Interface mutations in a minibinder against a YopX protein domain-containing protein

The target is a YopX protein domain-containing protein.

Target sequence: MKNYKAWDKVNKEIVDISFIDFKNKAIVSNYWRYGNSKLLSFEDVDFIECTNMRDRDGSLIYDGDILRFEDKLGTYYSYVYQEPSGEWKVDGLSLYDYSPILEKVGNKFENHNLLKESN

Starting binder sequence: SSETEEKIEAALDKLEELLKALGDDLLENLYEATSEAAEEKMERADDSEEDQEVLEEIEEALEEAIERVENGESKQAIVDPAGYALDLAQ

Predicted complex (target, then binder):
């Protein structure tokens, strides 16, 4: 099953989605804590698609997640994206092939600073 | 328990009545998703303490949603306990 998260552009946070109403163009955010579910309009969110792939620690990878690379020259970061063909990529590499050995460390919405030298 | 499940059914019936009278399409759609999930959860639940505690929490969240509708609270305020009940049931 394809899962989505949402970037709340107003409150600047990623939320899980409990409920989507396409007719009324709204979502109800999923919070595991009592008293924190919110009603959000489609225009106030960006939907974030799940790739259905997992990083080396077994964490699900979403569109825009930042993965950490290490080699002899050091550590660098790149975000997950989808090509027009539908293929998921990171740093020009196949996400399918490389995600099992890479570590998810953030996402481009909340952690853009990790990417600044990699621009 | 049978008693908790009866309370959930009663709360779902009451909430349906209230939300239809309110006439808010989004709240009715949220209610329908919540009702379906809660019915499915009750069918799968066993007598374990864990399952019964989840059902009790669902019942309490539904009662809070009812209270907020009856008090004329905002749509945002009503969505909170209703969305929590849905999460617990899923």

All structures and effects on binding described here are computed predictions, not measurements.

The first binder mutant combines p.Asp25Gln and p.Ala33Tyr in helix 2. In the starting design, the initial incumbent, Asp25 forms a salt bridge with target Lys23 and a hydrogen bond with target Asn24, while Ala33 touches target Phe19. Predicted binding is reduced. The mutant has no reliable placement, perhaps because it loses a charge pair or crowds the aromatic ring.

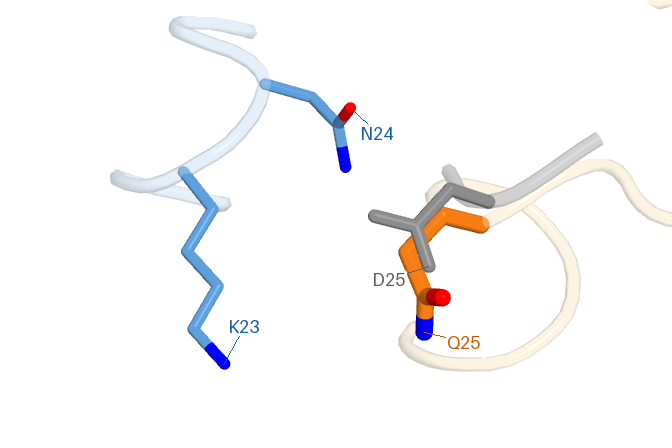
Binder p.Asp25Gln with target Lys23 and Asn24, showing the old side chain in gray, the new in orange and target residues in blue. Each close-up shows one of several predicted models, with close polar atoms joined by dashes; the description keeps to bonds found in a majority of the models.

The next mutant pairs p.Asp25Tyr with p.Asp80Asn. In helix 4, Asp80 touches target Gly35 and hydrogen-bonds to the backbone of target Asn36 and Ser37. The pair is predicted to be strongly deleterious. Its binding mode is uncertain, and losing the salt bridge is again a plausible cause.

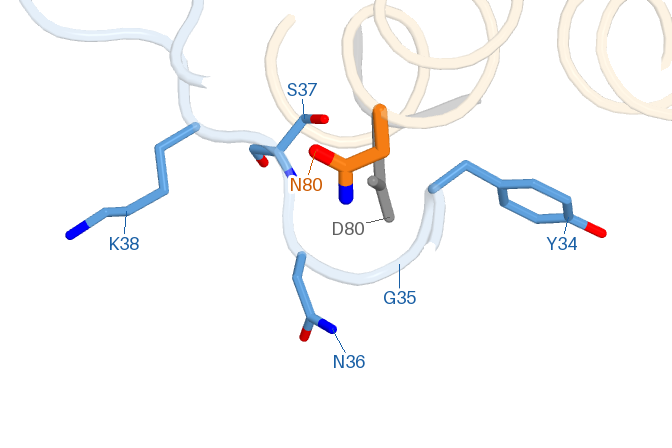
Binder p.Asp80Asn beside target Gly35, Asn36 and Ser37.

Mutations p.Leu26Lys and p.Tyr84Glu replace a helix 2 leucine lying against target Asn24 and Leu39, and a helix 4 tyrosine touching target Tyr34. This mutant is expected to be a much weaker binder. Its contacts cannot be assigned, but burying a charge beside target Leu39 could be costly.

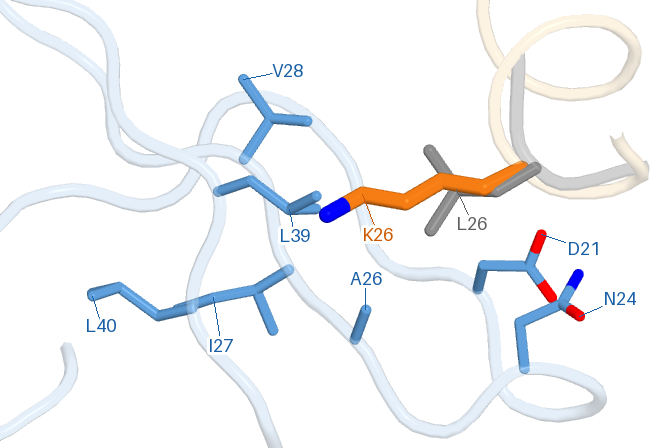
Binder p.Leu26Lys, overlaid on the incumbent's pose, with target Asn24, Ala26 and Leu39.

Next come p.Tyr31Ile and p.Asp87Ser. Binder Tyr31 in helix 2 has no persistent target contact, while Asp87 in helix 4 hydrogen-bonds to target Ser18 and touches target Asn30. Predicted binding is improved, and the mutant becomes the incumbent. Ile31 also lacks a steady contact, whereas Ser87 keeps both partners and adds target Trp32. Nearby contacts shift, with binder Leu86 reaching target Ser18 and binder Asp80 leaving target Gly35. A small hydroxyl may be easier to bury here than a carboxylate, although neither mutation is tested alone.

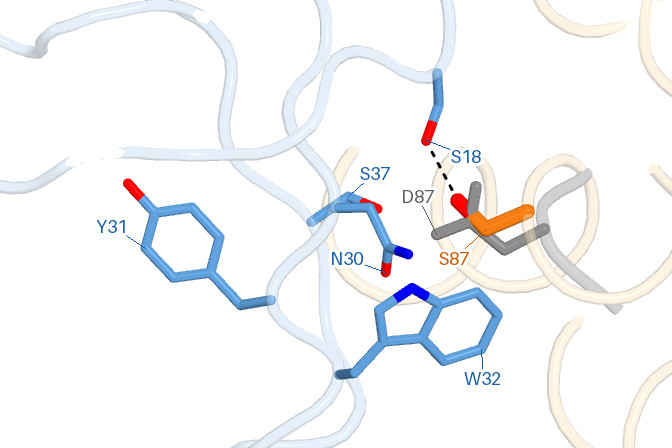
Binder p.Asp87Ser with target Ser18, Asn30 and Trp32.

On this background, p.Leu26Ser shortens the side chain against target Asn24 and Leu39, and p.Ser87His replaces the hydroxyl bonded to target Ser18. Predicted binding is greatly reduced. No dependable complex emerges, possibly reflecting lost hydrophobic packing at one site and excess bulk at the other.

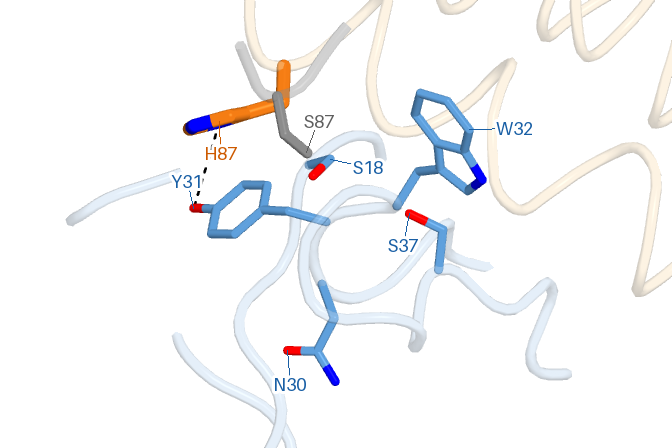
Binder p.Ser87His with target Ser18, Asn30 and Trp32.

Mutations p.Gln76Ser and p.Leu86His both lie in helix 4. Gln76 touches target Lys38 and Leu39 and hydrogen-bonds to the latter's backbone, while Leu86 rests on target Ser18 and Phe19. A much weaker binder is expected. The pose is unresolved, but serine may be too short to reach the backbone, and histidine too polar to replace leucine.

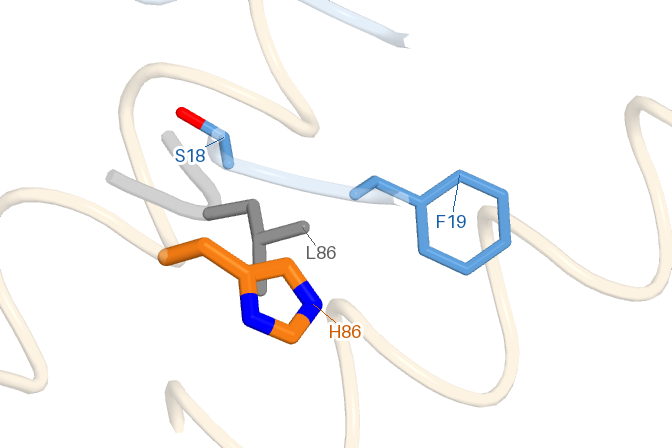
Binder p.Leu86His, overlaid on the incumbent's pose, with target Ser18 and Phe19.

Another mutant carries p.Asp80Glu and p.Tyr84Arg. In the incumbent, Asp80 touches target Asn36, Tyr84 touches target Trp32, Gly35 and Asn36, and both hydrogen-bond through their backbones to target Ser37. The pair is predicted to be beneficial and is carried forward. Glu80 retains only target Asn36, while Arg84 keeps its backbone bond and now lies against target Tyr31. Arginine's long, cationic side chain may suit that aromatic ring, though Glu80 could share the credit.

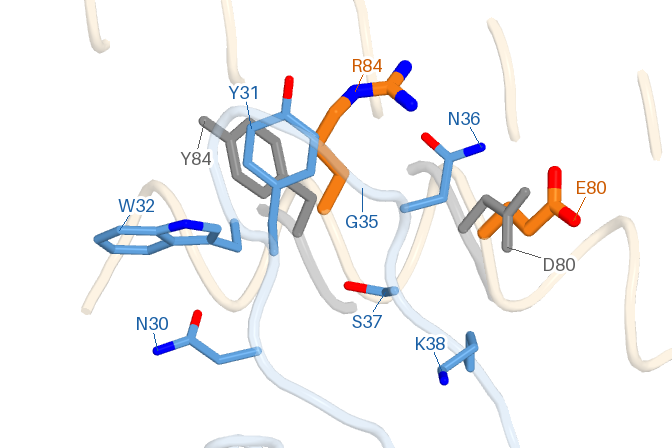
Binder p.Tyr84Arg and p.Asp80Glu with target Tyr31, Trp32, Asn36 and Ser37.

In helix 2, p.Leu26Tyr and p.Leu30His change the leucine against target Asn24 and Leu39 and the one against target Phe19 and Val28. Together they are predicted to be highly deleterious. The binder cannot be placed with confidence, which suggests that this largely nonpolar patch accommodates bulky polar rings poorly.

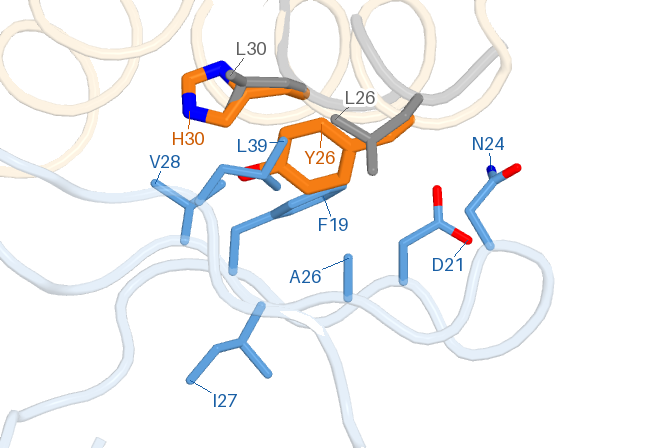
Binder p.Leu26Tyr and p.Leu30His, overlaid on the incumbent's pose, with target Phe19, Val28 and Leu39.

The following mutant has p.Leu86Ile and p.Gln90Met. Leu86 contacts target Ser18 and Phe19, and the terminal Gln90 hydrogen-bonds to that serine's side chain and backbone. Predicted binding is essentially unchanged, so the incumbent stays. Ile86 keeps target Phe19, Met90 touches target Ser18 without hydrogen bonds, and binder Asn29 loses contact with target Phe19. The terminal bonds may contribute little, or the new packing may offset their loss.

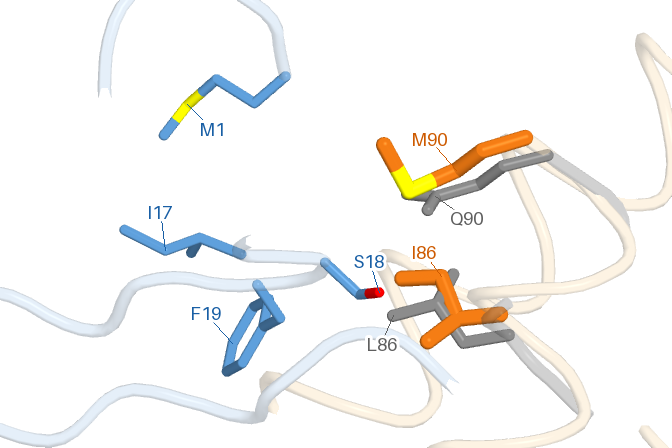
Binder p.Leu86Ile and p.Gln90Met with target Ser18 and Phe19.

Mutations p.Glu80Gln and p.Gly83Asn alter helix 4, where Glu80 touches target Asn36 and the Gly83 backbone hydrogen-bonds to target Ser37. The mutant is expected to be a far weaker binder. Yet Gln80 bonds to the backbone of target Ser37, and Asn83 bonds to target Ser18, Ser29 and Ser37 and touches target Val28. Meanwhile, binder Leu30 loses target Val28, and binder Asp25 loses its bond to target Asn24. A side chain at position 83 may wedge helix 2 away, outweighing the added hydrogen bonds.

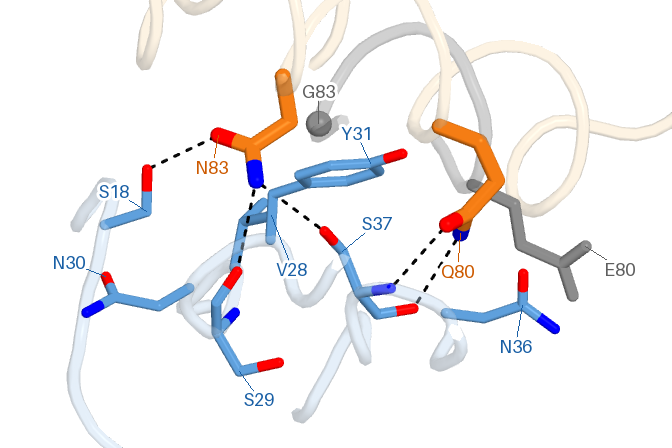
Binder p.Gly83Asn and p.Glu80Gln with target Ser18, Val28, Ser29 and Ser37.

The next pair is p.Leu18Val and p.Leu30Ile. Binder Leu18 in helix 1 makes no steady target contact, and Leu30 sits against target Phe19 and Val28. This mutant is expected to be a stronger binder and becomes the incumbent. Val18 remains off the interface and Ile30 keeps the same partners, but binder Leu26 gains target Asp21 and Ala26, and the binder's Ser87 backbone bonds to target Trp32. Either mutation might subtly improve how the helices are seated.

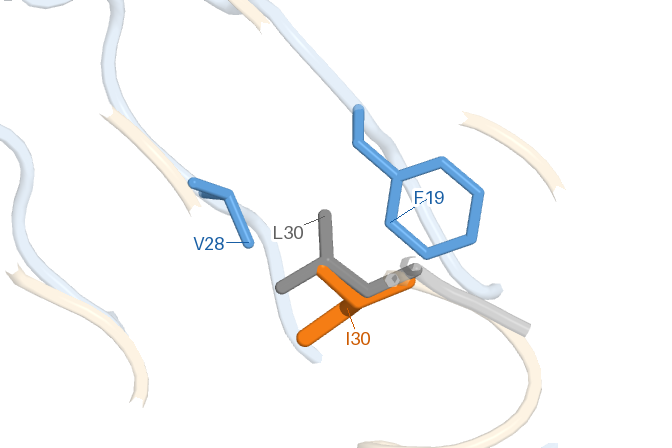
Binder p.Leu30Ile with target Phe19 and Val28.

Mutations p.Ile30Leu and p.Arg84Tyr restore starting residues where isoleucine meets target Phe19 and Val28 and arginine meets target Tyr31. Predicted binding is sharply reduced. Leu30 keeps those partners, but Tyr84 lies against target Gly35 instead. Binder Leu26 loses target Ala26, and binder Ser87 loses target Tyr31. The result suggests that Ile30, Arg84 or both support neighboring contacts.

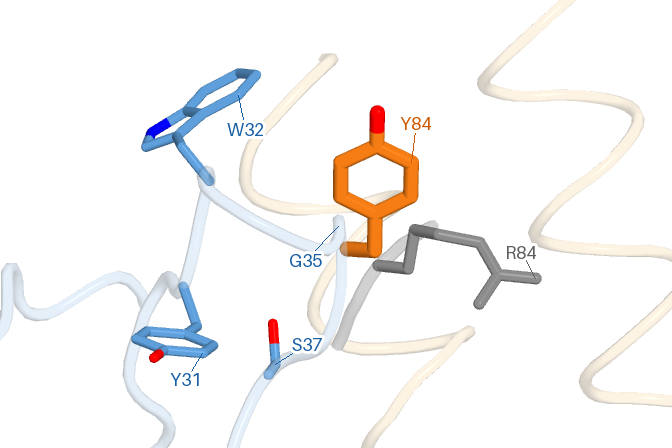
Binder p.Arg84Tyr with target Tyr31, Trp32, Gly35 and Ser37.

With p.Leu26His and p.Arg84Val, the changes fall on the leucine now contacting target Asp21, Asn24, Ala26 and Leu39, and the arginine against target Tyr31. The combination is predicted to be severely deleterious. Its pose is unreliable; histidine may fit the leucine's site poorly, and valine may not reach the tyrosine.

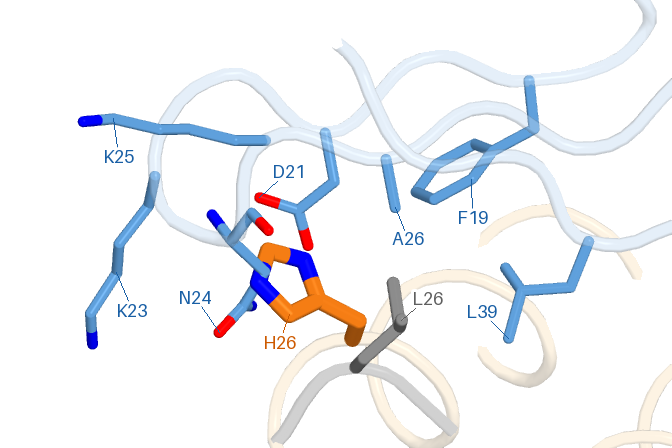
Binder p.Leu26His, overlaid on the incumbent's pose, with target Asp21, Asn24, Ala26 and Leu39.

Mutation p.Asn29Leu accompanies p.Arg84Met. In helix 2, Asn29 touches target Phe19 and hydrogen-bonds to target Asp21, while Arg84 meets target Tyr31. A far weaker binder is expected. No clear binding mode is found, but leucine cannot supply that hydrogen bond and methionine lacks arginine's charge, and either could matter.

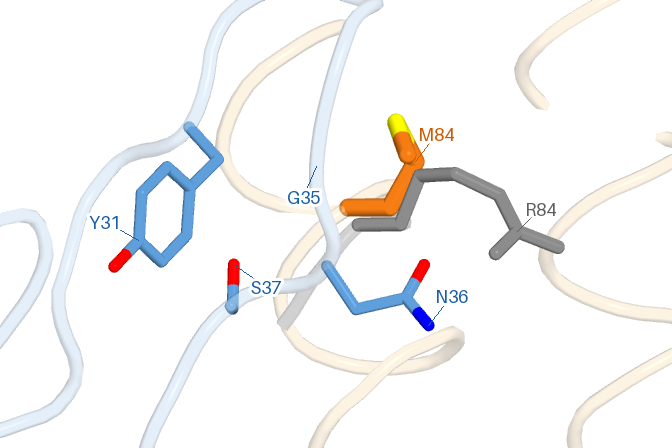
Binder p.Arg84Met with target Tyr31, Asn36 and Ser37.

Another mutant joins p.Ala33Glu to p.Ser87Gln. Ala33 touches target Phe19, while Ser87 hydrogen-bonds to target Ser18, Trp32 and the backbone of target Tyr31. Predicted binding is much reduced. Glu33 still touches target Phe19, but Gln87 keeps only the last of those bonds. Binder Gly83 and Gln90 also lose hydrogen bonds, and binder Leu88 leaves target Trp32. Glutamine may displace helix 4, and a carboxylate probably suits the phenyl ring poorly.

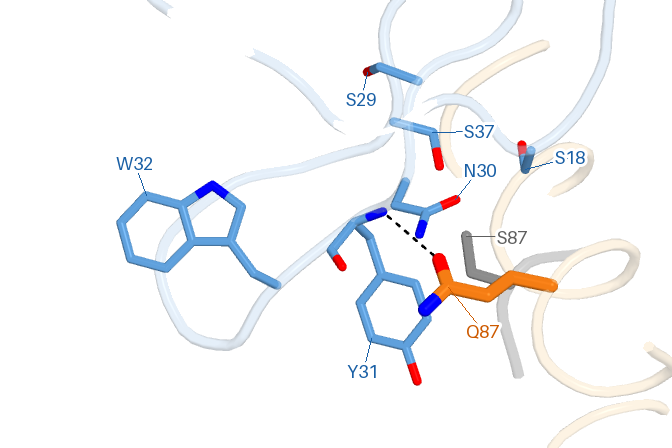
Binder p.Ser87Gln with target Ser18, Asn30, Tyr31 and Trp32.

Mutations p.Ala33Leu and p.Arg84Ala enlarge the residue against target Phe19 and shorten the one against target Tyr31. They are predicted to be strongly deleterious. With no trustworthy pose, crowding at the first site and lost packing at the second remain only possible explanations.

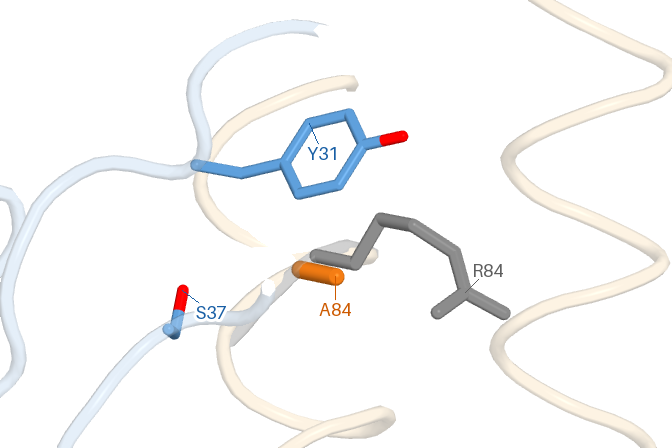
Binder p.Arg84Ala with target Tyr31 and Ser37.

In p.Leu26Glu and p.Asn29Glu, both original residues contact target Asp21, the leucine through packing and the asparagine through a hydrogen bond. This mutant is expected to be a much weaker binder. Its placement is uncertain, but repulsion between the new carboxylates and target Asp21 is a likely contributor.

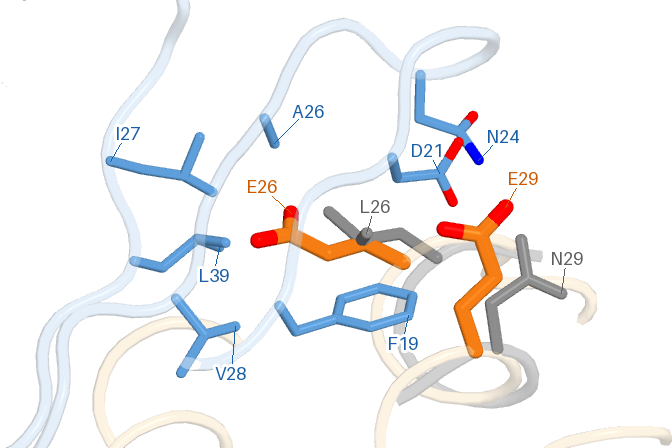
Binder p.Leu26Glu and p.Asn29Glu, overlaid on the incumbent's pose, with target Phe19, Asp21 and Leu39.

Mutations p.Lys75Gln and p.Ser87His change a helix 4 lysine touching target Leu39 and the serine bonded to target Ser18, Tyr31 and Trp32. Predicted binding is greatly reduced. Gln75 preserves the lysine's contact, whereas His87 only touches target Asn30. Binder Leu88 loses target Trp32, and binder Gln90 loses a bond to target Ser18, making bulk at position 87 the likelier cause.

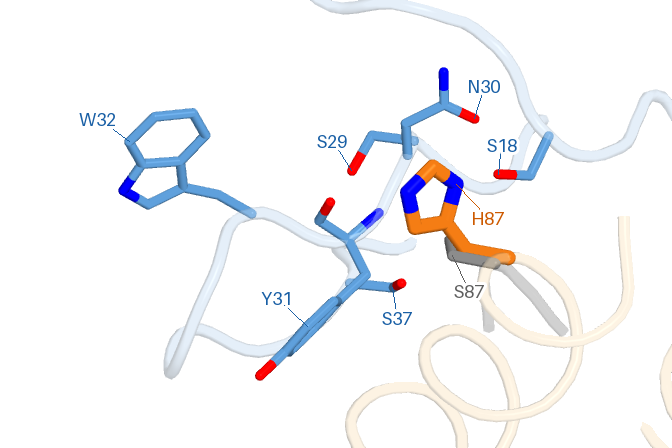
Binder p.Ser87His with target Ser18, Asn30, Tyr31 and Trp32.

The best design overall carries p.Leu18Val, p.Leu30Ile, p.Tyr31Ile, p.Asp80Glu, p.Tyr84Arg and p.Asp87Ser. Its interface is modelled with confidence, and it is expected to be a much stronger binder than the starting design.

Final binder sequence: SSETEEKIEAALDKLEEVLKALGDDLLENIIEATSEAAEEKMERADDSEEDQEVLEEIEEALEEAIERVENGESKQAIVEPAGRALSLAQ

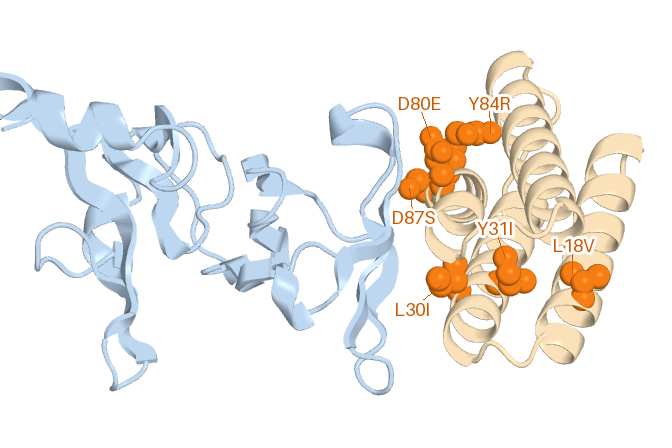
The final complex, with the target in pale blue, the binder in pale orange and side chains that differ from the start as orange spheres.

The predictions favor a binder that covers target Phe19, Ala26, Val28 and Leu39 with aliphatic side chains: Leu26, Ile30 and a small Ala33 from helix 2, and Val79 and Leu86 from helix 4. Around this patch, they favor matched polar groups, with binder Asp25 facing target Lys23, binder Asn29 bonding to target Asp21 and binder Gln76 reaching the backbone of target Leu39. Further along helix 4, they favor glycine at 83, arginine at 84 against target Tyr31, and a small, hydrogen-bonding serine at 87. Isoleucine at 86 with methionine at 90 appears tolerated.

Because the mutations come in pairs, each single-position preference is an inference. With that limit, the predictions argue against charged, polar or aromatic residues at binder position 26, new acids facing target Asp21, removal of the charge at binder position 25, and larger side chains at binder positions 33, 83 and 87, even where they add hydrogen bonds.